# Mutating an antibody Fv against PPT2

The target is human lysosomal thioesterase PPT2.

Target sequence: SYKPVIVVHGLFDSSYSFRHLLEYINETHPGTVVTVLDLFDGRESLRPLWEQVQGFREAVVPIMAKAPQGVHLICYSQGGLVCRALLSVMDDHNVDSFISLSSPQMGQYGDTDYLKWLFPTSMRSNLYRICYSPWGQEFSICNYWHDPHHDDLYLNASSFLALINGERDHPNATVWRKNFLRVGHLVLIGGPDDGVITPWQSSFFGFYDANETVLEMEEQLVYLRDSFGLKTLLARGAIVRCPMAGISHTAWHSNRTLYETCIEPWLS

Starting Fv, numbered sequentially along each chain: VH: QVQLVQSGAEVKKPGSSVKVSCKASGGTFSSYAISWVRQAPGQGLEYLGYIIPEYGTANYNEKFKGRVTITADKSTSTAYMELSSLRSEDTAVYYCARGSKWFDSTPYYMDVWGQGTMVTVSS VL: DVVMTQSPLSLPVTLGQPASISCRSSQSLVHSDGNTYLYWFQQRPGQSPRRLIYKVSNRDSGVPDRFSGSGSGTDFTLKISRVEAEDVGVYYCMQGTYWPPTFGQGTKLEIK

Computed backbone of the complex, before any changes:
């Protein structure tokens, strides 16, 4: 009697990472059908995000079709961007709760262990040279790289984030907004001890201005212009913000207190 | 010029609970972290946890997990800390403090402090 | 938890002379956002703590300019250029970079 749950993993990740989350759901919502999508695992998570969106779309269609009452999405890290794009491109999705688990929704601007593995000689101050090139945009991490000191390059070069945020004009913007607004609840989860998402407030649609001062969601142009529906969702009471301290990036899906506080109430 | 005013001193027996209040006036309440810190007699400071009243969710120091409950009432601009299963070593002055906005990287740091509430646990 | 170690724990100072308090953390306090969340508090006898310095070196409003903070990484210092009678009390460093926030043991400043 609970809605099915679809789980979408992040960068350098796989379905195995969610074994504890599955256990928690089974304990509190027995009988819930949970599908952890086993696509673009490991190094395949570096493929362009639009390719990932297409693949995940194909996988969710039969699951959604079998559940006319609706489904929930739990989307971790990079997976939260895949899911948000998915909700924009699908005019027939039936997602009730979209649970975004420490996802860089407004982008990433941080020197992290993940970036050191991919681009070992680069630092955040010069990574724009790689990421804002056609070659760089073939890597998922660059699809949401957002250098606040090179905003003009970001707006021109981003093949993914600037489009799904409505920061660059495109013919599908109105349709994508309409589709995204079909979601019942947008549940935003993250916290200051994440250690990877930079700024961590990106998980709440916050981001740096040119001085690296973090502006909150309500101060962002994409919110003020309601480019993809954030202002409308907030006005409906559909946005839930659940910040939690003390959780590192790899622990969001394996922390029982986080699950009970931020996830469990939205798995009706 | 926010001010934090706490409830009065309490004497409690081991095994009981205490609930300390912290009322804010003269400033913004709901979007700021409200932290709780204690100081045993002659000792240093120990952090208990915080709440962001706007969302009603609290974060606790694991040392006190299961014994401390932090809540807030936005309509009265009051935060509460309840400590259960009291022991003699819980004897301390309990302070509330206003942190920064929830959106800052360290929302739980403390720029304005209440006057403190002495809680004495004696058998 | 991050351990914060202060030295000295007791600091008798002659009025008008400089004072220096050291604070060392068990790990780097540089946050993933590039900032260092190290704070200094003053607790005068019988009073609540008062924030003096935030983010290593920034004085709070109303804090005299004879107080200064410095340091990086794991090593931090609070200096008072000329100690006045009103400076008597206990000084605590605190880190806010890692959950949970943790305090040093305190340094008791006294006039000798």
């Amino acid at each position: 009697s609970y809605k099915p749950v679809i789980v979408v993993h992040g960068l350098f990740d796989s379905s195995y990472s969610f074994r504890h989350l599955l256990e928690y759901i089974n304990e509190t919502h027995p009988g819930t059908v949970v599908t952890v999508l086993d696509l673009f695992d490991g190094r395949e998570s570096l493929r362009p995000l639009w390719e990932q969106v297409q693949g995940f779309r194909e996988a969710v269609v039969p699951i959604m079709a079998k559940a006319p009452q609706g489904v929930h999405l739990i989307c971790y890290s990079q997976g939260g961007l895949v899911c948000r794009a998915l909700l924009s491109v699908m005019d027939d999705h039936n997602v009730d709760s979209f649970i975004s688990l420490s996802s860089p929704q407004m982008g990433q601007y941080g020197d992290t262990d993940y970036l050191k593995w991919l681009f070992p000689t680069s630092m955040r101050s010069n990574l724009y040279r790689i990421c804002y090139s056609p070659w760089g945009q073939e890597f998922s991490i660059c699809n949401y790289w957002h250098d606040p000191h090179h905003d003009d390059l970001y707006l021109n070069a981003s093949s993914f984030l600037a489009l799904i945020n409505g920061e660059r004009d495109h013919p599908n913007a109105t349709v994508w907004r309409k589709n995204f607004l079909r979601v019942g609840h947008l549940v935003l989860i993250g916290g200051p001890d994440d250690g990877v998402i930079t700024p961590w407030q990106s998980s709440f649609f916050g981001f740096y201005d040119a001085n690296e001062t973090v502006l909150e969601m309500e101060e962002q142009l994409v919110y003020l212009r309601d480019s993809f529906g954030l202002k409308t969702l907030l006005a409906r009471g559909a946005i839930v913000r659940c910040p939690m301290a003390g959780i590192s990036h790899t622990a969001w899906h394996s922390n029982r207190t986080l699950y009970e506080t931020c996830i469990e109430p939205w798995l009706s | 010029q926010v001010q934090l005013v706490q409830s009065g001193a309490e004497v409690k027996k081991p095994g009981s609970s205490v609930k300390v209040s912290c009322k804010a006036s003269g400033g913004t309440f709901s979007s700021y972290a409200i932290s709780w810190v204690r100081q045993a007699p002659g000792q240093g400071l120990e952090y208990l946890g915080y709440i962001i009243p706007e969302y009603g969710t609290a974060n606790y120091n694991e040392k006190f997990k299961g014994r401390v409950t932090i809540t807030a009432d936005k309509s009265t601009s009051t935060a509460y800390m309840e400590l259960s299963s009291l022991r003699s070593e819980d004897t301390a002055v309990y302070y509330c403090a206003r942190g920064s906005k929830w959106f800052d990287s360290t929302p739980y740091y403390m720029d304005v402090w209440g006057q403190g509430t002495m809680v004495t646990v004696s058998s | 938890d991050v351990v914060m170690t202060q030295s000295p724990l007791s600091l008798p100072v002659t009025l008008g002379q400089p004072a220096s308090i050291s604070c060392r953390s068990s790990q780097s306090l540089v946050h993933s956002d590039g900032n260092t969340y190290l704070y200094w508090f003053q607790q005068r006898p019988g009073q609540s703590p008062r924030r003096l310095i935030y983010k290593v070196s920034n004085r709070d409003s109303g804090v005299p300019d004879r107080f200064s903070g410095s340091g990086s990484g794991t090593d931090f210092t609070l200096k008072i250029s000329r100690v006045e009678a009103e400076d008597v009390g206990v000084y605590y460093c605190m880190q806010g970079t890692y959950w949970p926030p943790t305090f040093g043991q305190g340094t008791k400043l006294e006039i000798k």

All structures and binding effects here are predicted from modelled interfaces, not measured.

## Candidate 1

Q: Do heavy S31N and F103Y make this a better or a worse binder?

A: Neither; predicted binding stays comparable, and the starting design remains the incumbent. Heavy position 31 has no steady contact either way. Heavy Tyr103 keeps the backbone hydrogen bond to target Gln201 and the packing against Glu216, but loses the phenylalanine's packing against Gln201, Val214 and Leu215. A new contact between heavy Ile52 and target Pro243 may compensate.

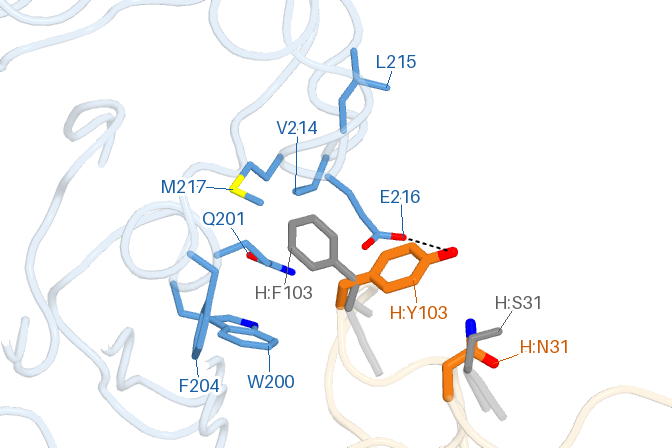
Heavy F103Y and S31N, with old side chains in gray, new ones in orange, and target residues including Gln201, Val214, Leu215 and Glu216 in blue. These views use one predicted model apiece and draw its polar contacts as dashes; only those that persist from model to model count as bonds in the text.

## Candidate 2

Q: Do heavy S31N and D104G leave binding intact?

A: No, they severely impair predicted binding. Heavy Asn31 again makes no steady contact. Heavy Asp104 only grazes target Trp200 and Gln201, and glycine grazes just Gln201. The neighbours suffer, however: heavy Trp102 loses target Arg241, and heavy Phe103 loses target Val214 and Leu215. Glycine's flexibility may loosen the CDR-H3 loop that positions these rings.

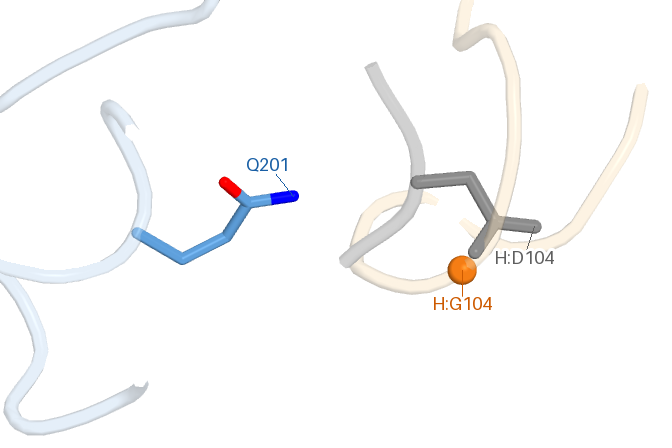
Heavy D104G with target Gln201.

## Candidate 3

Q: Compared with the incumbent, does the version with heavy N59M, heavy S105W and light W99R bind better?

A: No, predicted binding declines sharply. In the incumbent, heavy Asn59 hydrogen-bonds to the backbone of target Ala245, light Trp99 rests against target Ala245 and Gly246, and heavy Ser105 brushes target Pro192, Trp200 and Gln201. The mutant cannot be placed reliably, so its contacts are unknown. Losing a polar group, adding bulk or replacing a ring with a charge could each contribute.

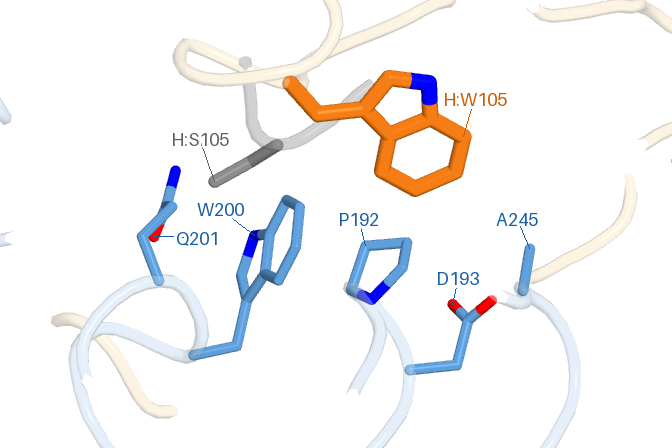
Heavy S105W with target residues including Pro192, Trp200 and Gln201.

## Candidate 4

Q: Could you assess whether heavy S31N and T57I give a better or a worse binder?

A: A far worse binder, by prediction. Heavy Thr57 lies against Cys242 in a target strand, whereas the mutant has no dependable binding arrangement. Since heavy S31N is tolerated in candidate 1, suspicion falls on isoleucine, which is larger than threonine and lacks its hydroxyl.

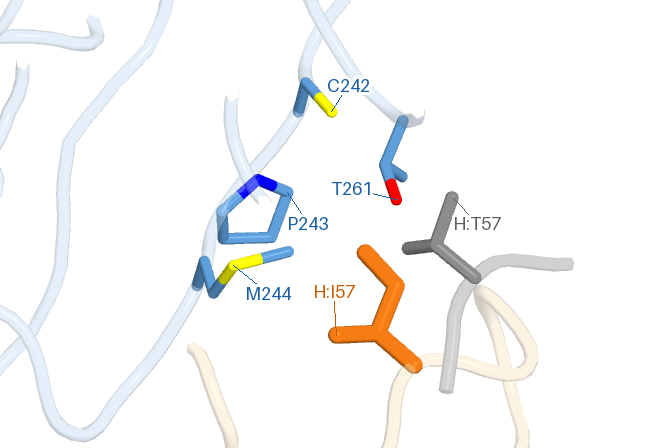
Heavy T57I with target Cys242, Pro243, Met244 and Thr261.

## Candidate 5

Q: Is binding preserved with heavy S31N and A33Y plus light H31R, S32Y and Y98R?

A: Yes, and predicted binding improves greatly. All five mutations pass into the new incumbent.

In CDR-L1, light Arg31 keeps histidine's hydrogen bond to the backbone of target Pro192 and adds a salt bridge to Asp193. Where light Ser32 meets only target Gly195, tyrosine also covers Val196 and Thr198 and hydrogen-bonds to the Ile197 backbone. Longer side chains seem to suit this target loop, which offers an acidic group and accessible backbone.

Heavy Tyr33 reaches target Ala245, where alanine has no steady contact, while light Trp99 lets go of that residue. Heavy Ile52 gains packing against target Pro243, and heavy Ser105 a hydrogen bond to target Gln201. Heavy position 31 stays unengaged, and light position 98 only skims target Asp193 before and after. No single mutation can be credited.

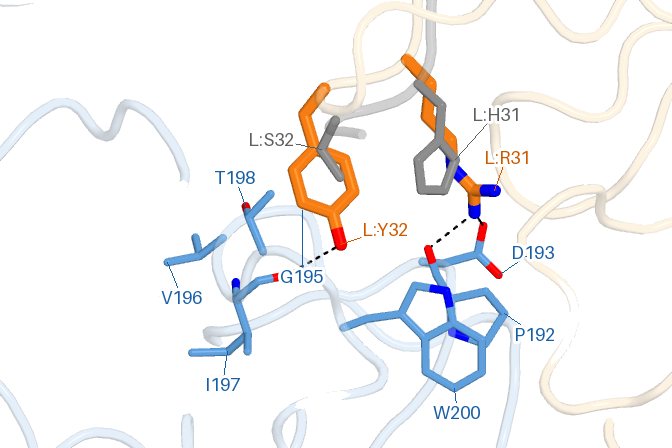
Light S32Y and H31R with target residues including Pro192, Asp193, Gly195, Ile197 and Thr198.

## Candidate 6

Q: Does the version with heavy G56S and K101R improve on the incumbent?

A: No, predicted binding is on a par, so the incumbent stays. Neither original residue has a steady contact. Heavy Ser56 now brushes target Thr261, and heavy Arg101 forms a salt bridge with target Glu216. Gains elsewhere come with losses, including the contact of heavy Tyr108 with target Ala245, so the changes may cancel.

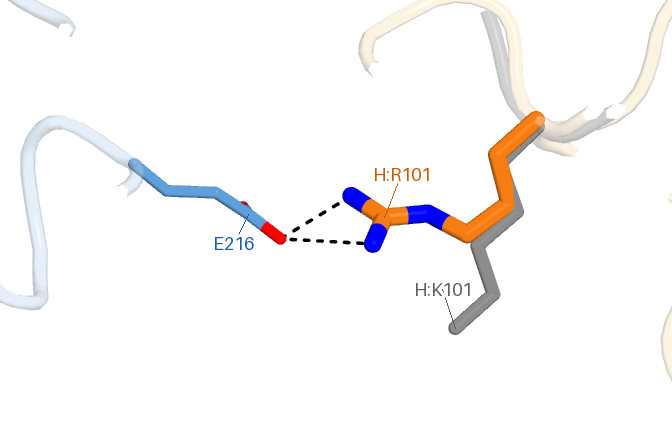
Heavy K101R with target Glu216.

## Candidate 7

Q: Does heavy W102R turn this into a better or a worse binder?

A: A much worse binder in the model. Heavy Trp102 bridges target Trp200 and Phe204 in a helix and Arg241 and Pro243 in a strand. With arginine, no trustworthy placement emerges. This largely nonpolar patch probably needs a broad ring, and target Arg241 may repel another positive charge.

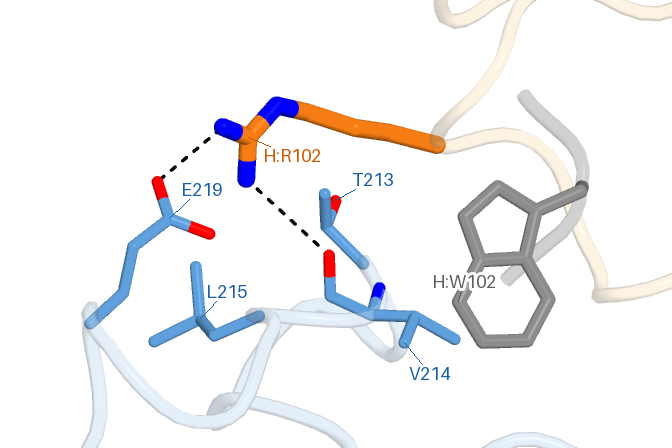
Heavy W102R, with the old binder laid onto the new pose, and target Thr213, Val214, Leu215 and Glu219.

## Candidate 8

Q: Does light V30L leave binding intact?

A: Yes, predicted binding is essentially untouched, and the mutation is not kept. Neither valine nor leucine steadily contacts the target. Some heavy-chain contacts shift much as in candidate 6, which suggests variation between models more than an effect of leucine.

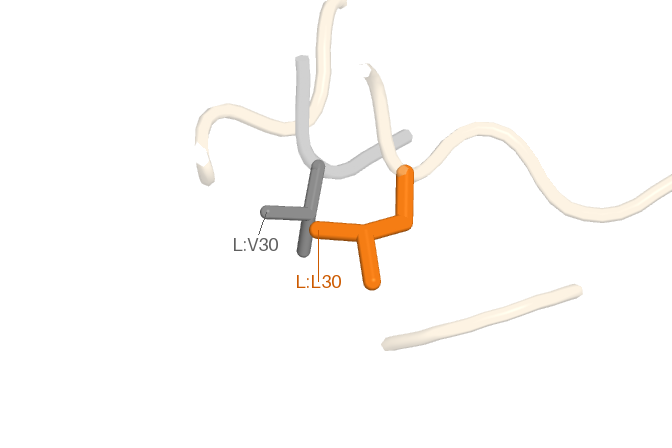
Light V30L, with no target residue close enough to draw.

## Candidate 9

Q: Against the incumbent, do heavy S35N, heavy G56S and light R98Y improve binding?

A: Yes, predicted binding improves slightly, and this becomes the incumbent. Heavy position 35 has no steady contact either way, heavy Ser56 newly grazes target Thr261, and restoring light Tyr98 removes a faint touch on target Asp193. Heavy Thr57 gains target Thr261, while heavy Ser105 and Tyr108 lose target Gln201 and Ala245, respectively. These contacts do not clearly explain the gain.

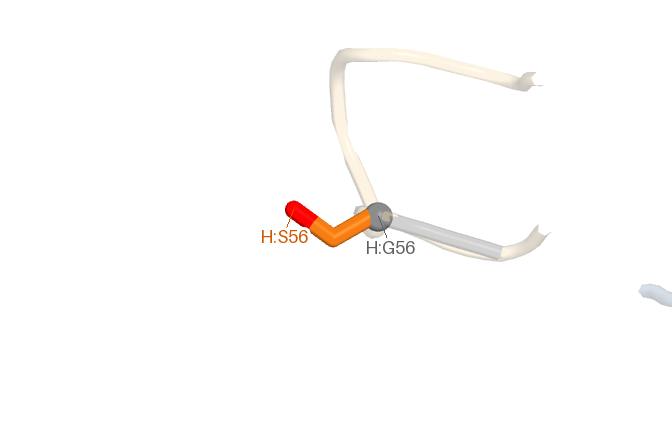
Heavy G56S, with no target residue near enough to show.

## Candidate 10

Q: Would heavy N31T and K101R make a better or a worse binder?

A: Neither; computed binding stays comparable, and both are set aside. Heavy position 31 remains unengaged. Heavy Arg101 again makes the salt bridge to target Glu216 that lysine lacks here, again without a net benefit. The cost of pulling charged groups out of water may offset their attraction.

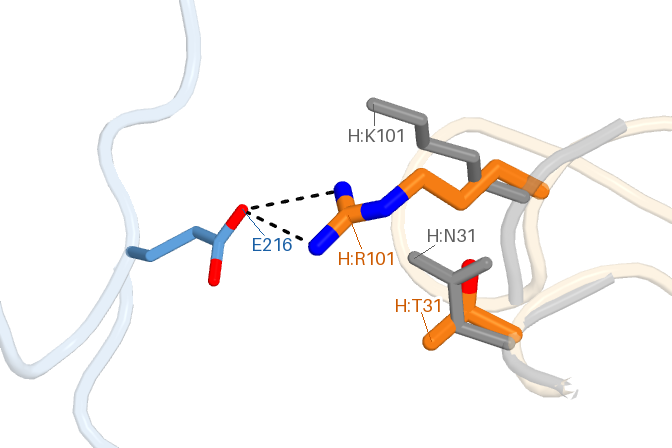
Heavy K101R and N31T with target Glu216.

## Candidate 11

Q: Is binding preserved with light D33T?

A: No, it impairs predicted binding, so the incumbent stands. Light Asp33 has no steady contact, whereas threonine sits against target Thr198. Despite this and other gains, neighbouring light Tyr32 loses its packing and backbone hydrogen bond with target Gly195. Disturbing that tyrosine may outweigh the additions.

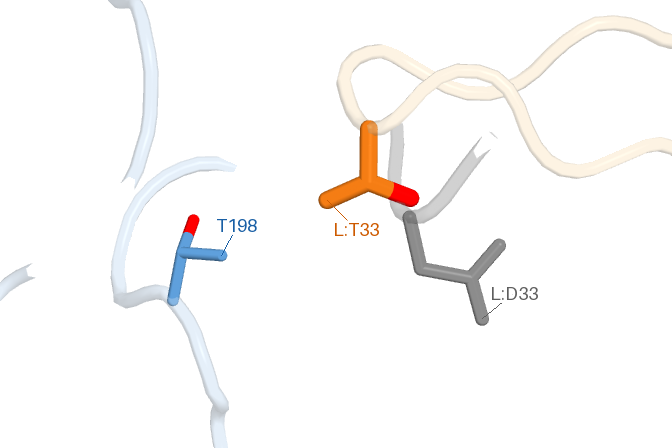
Light D33T with target Thr198.

## Candidate 12

Q: Does the version with heavy Y50I and light D33T bind better than the incumbent?

A: Yes, predicted binding improves slightly, and both mutations are carried forward. Heavy Ile50 still lies against target Ala245 but gives up tyrosine's hydrogen bond to its backbone. Light Thr33, replacing the unengaged aspartate, just skims target Thr198. Heavy Ser105 gains a hydrogen bond to target Trp200, and heavy Tyr108 packing against target Asp193. Light Tyr32 gains target Thr198 but loses its hydrogen bond to Gly195.

Because light D33T alone is unfavourable, heavy Y50I appears responsible for the recovery in this pairing. Its smaller side chain may let nearby loops settle differently.

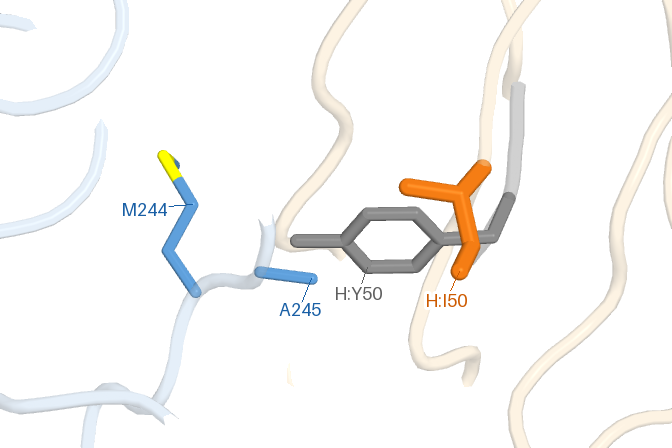
Heavy Y50I with target Met244 and Ala245.

## Candidate 13

Q: Could you assess whether light T33K gives a better or a worse binder?

A: Neither; modelled binding stays comparable, and threonine is retained. Lysine exchanges a faint touch on target Thr198 for packing, a salt bridge and a backbone hydrogen bond with target Glu212. Meanwhile, light Tyr32 leaves target Gly195 and Ile197 for Tyr109, so the gains may merely replace what is lost.

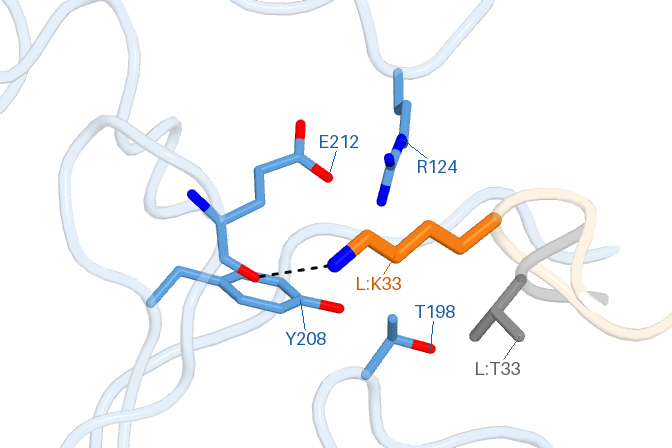
Light T33K with target Arg124, Thr198, Tyr208 and Glu212.

## Candidate 14

Q: Does heavy F103D leave binding intact?

A: No, it severely impairs predicted binding. Heavy Phe103 nestles against target Gln201, Val214, Leu215 and Glu216, with its backbone hydrogen-bonded to Gln201. Aspartate holds none of these contacts, probably because it lacks the ring's nonpolar surface and brings a negative charge near Glu216. A new salt bridge from heavy Lys101 to target Glu216 does not rescue it.

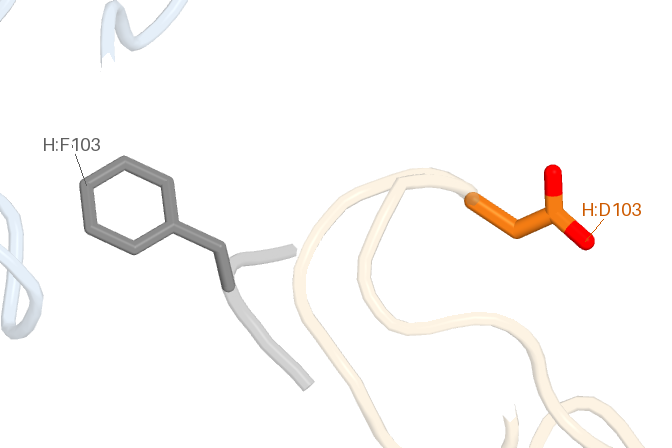
Heavy F103D, with the old binder laid onto the new pose and no target residue close enough to draw.

## The overall best design

Candidate 12 is the best design and is predicted to bind far better than the start. It carries heavy S31N, A33Y, S35N, Y50I and G56S, with light H31R, S32Y and D33T.

Final sequence: VH: QVQLVQSGAEVKKPGSSVKVSCKASGGTFSNYYINWVRQAPGQGLEYLGIIIPEYSTANYNEKFKGRVTITADKSTSTAYMELSSLRSEDTAVYYCARGSKWFDSTPYYMDVWGQGTMVTVSS VL: DVVMTQSPLSLPVTLGQPASISCRSSQSLVRYTGNTYLYWFQQRPGQSPRRLIYKVSNRDSGVPDRFSGSGSGTDFTLKISRVEAEDVGVYYCMQGTYWPPTFGQGTKLEIK

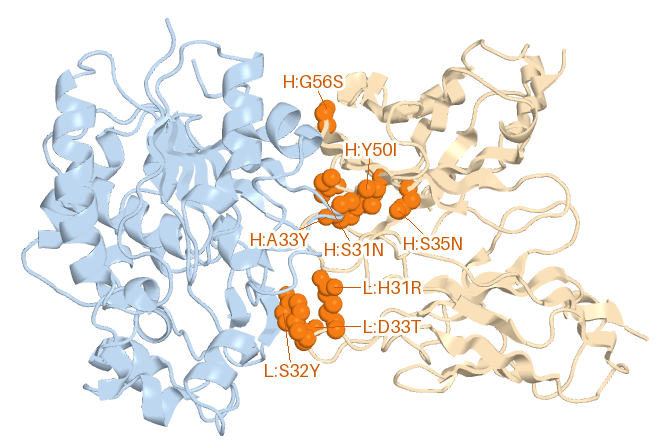
The whole final complex, with the target pale blue, the binder pale orange and side chains that differ from the start as orange spheres.

## What does PPT2 want from a binder?

The predictions favor aromatic anchors in CDR-H3: heavy Trp102 across target Trp200, Phe204, Arg241 and Pro243, and heavy Phe103 against target Gln201 and Val214 to Glu216. Tyrosine appears tolerable at heavy position 103.

Along target Arg241 to Gly246, they favor packing from heavy Tyr33, Ile50, Ile52 and Tyr55 and light Trp99, with small polar heavy Thr57 and Asn59 bonding to the target backbone. At the target loop from Pro192 to Thr198, they favor long, hydrogen-bonding side chains such as light Arg31 and Tyr32, both among the mutations that together give the largest gain.

The predictions argue against charged replacements for either anchor and, less certainly because other mutations accompany them, against heavy Gly104, heavy Ile57 and the combination in candidate 3. Extra salt bridges to target Glu212 or Glu216 bring no clear predicted benefit, so a new contact should be weighed against those it displaces.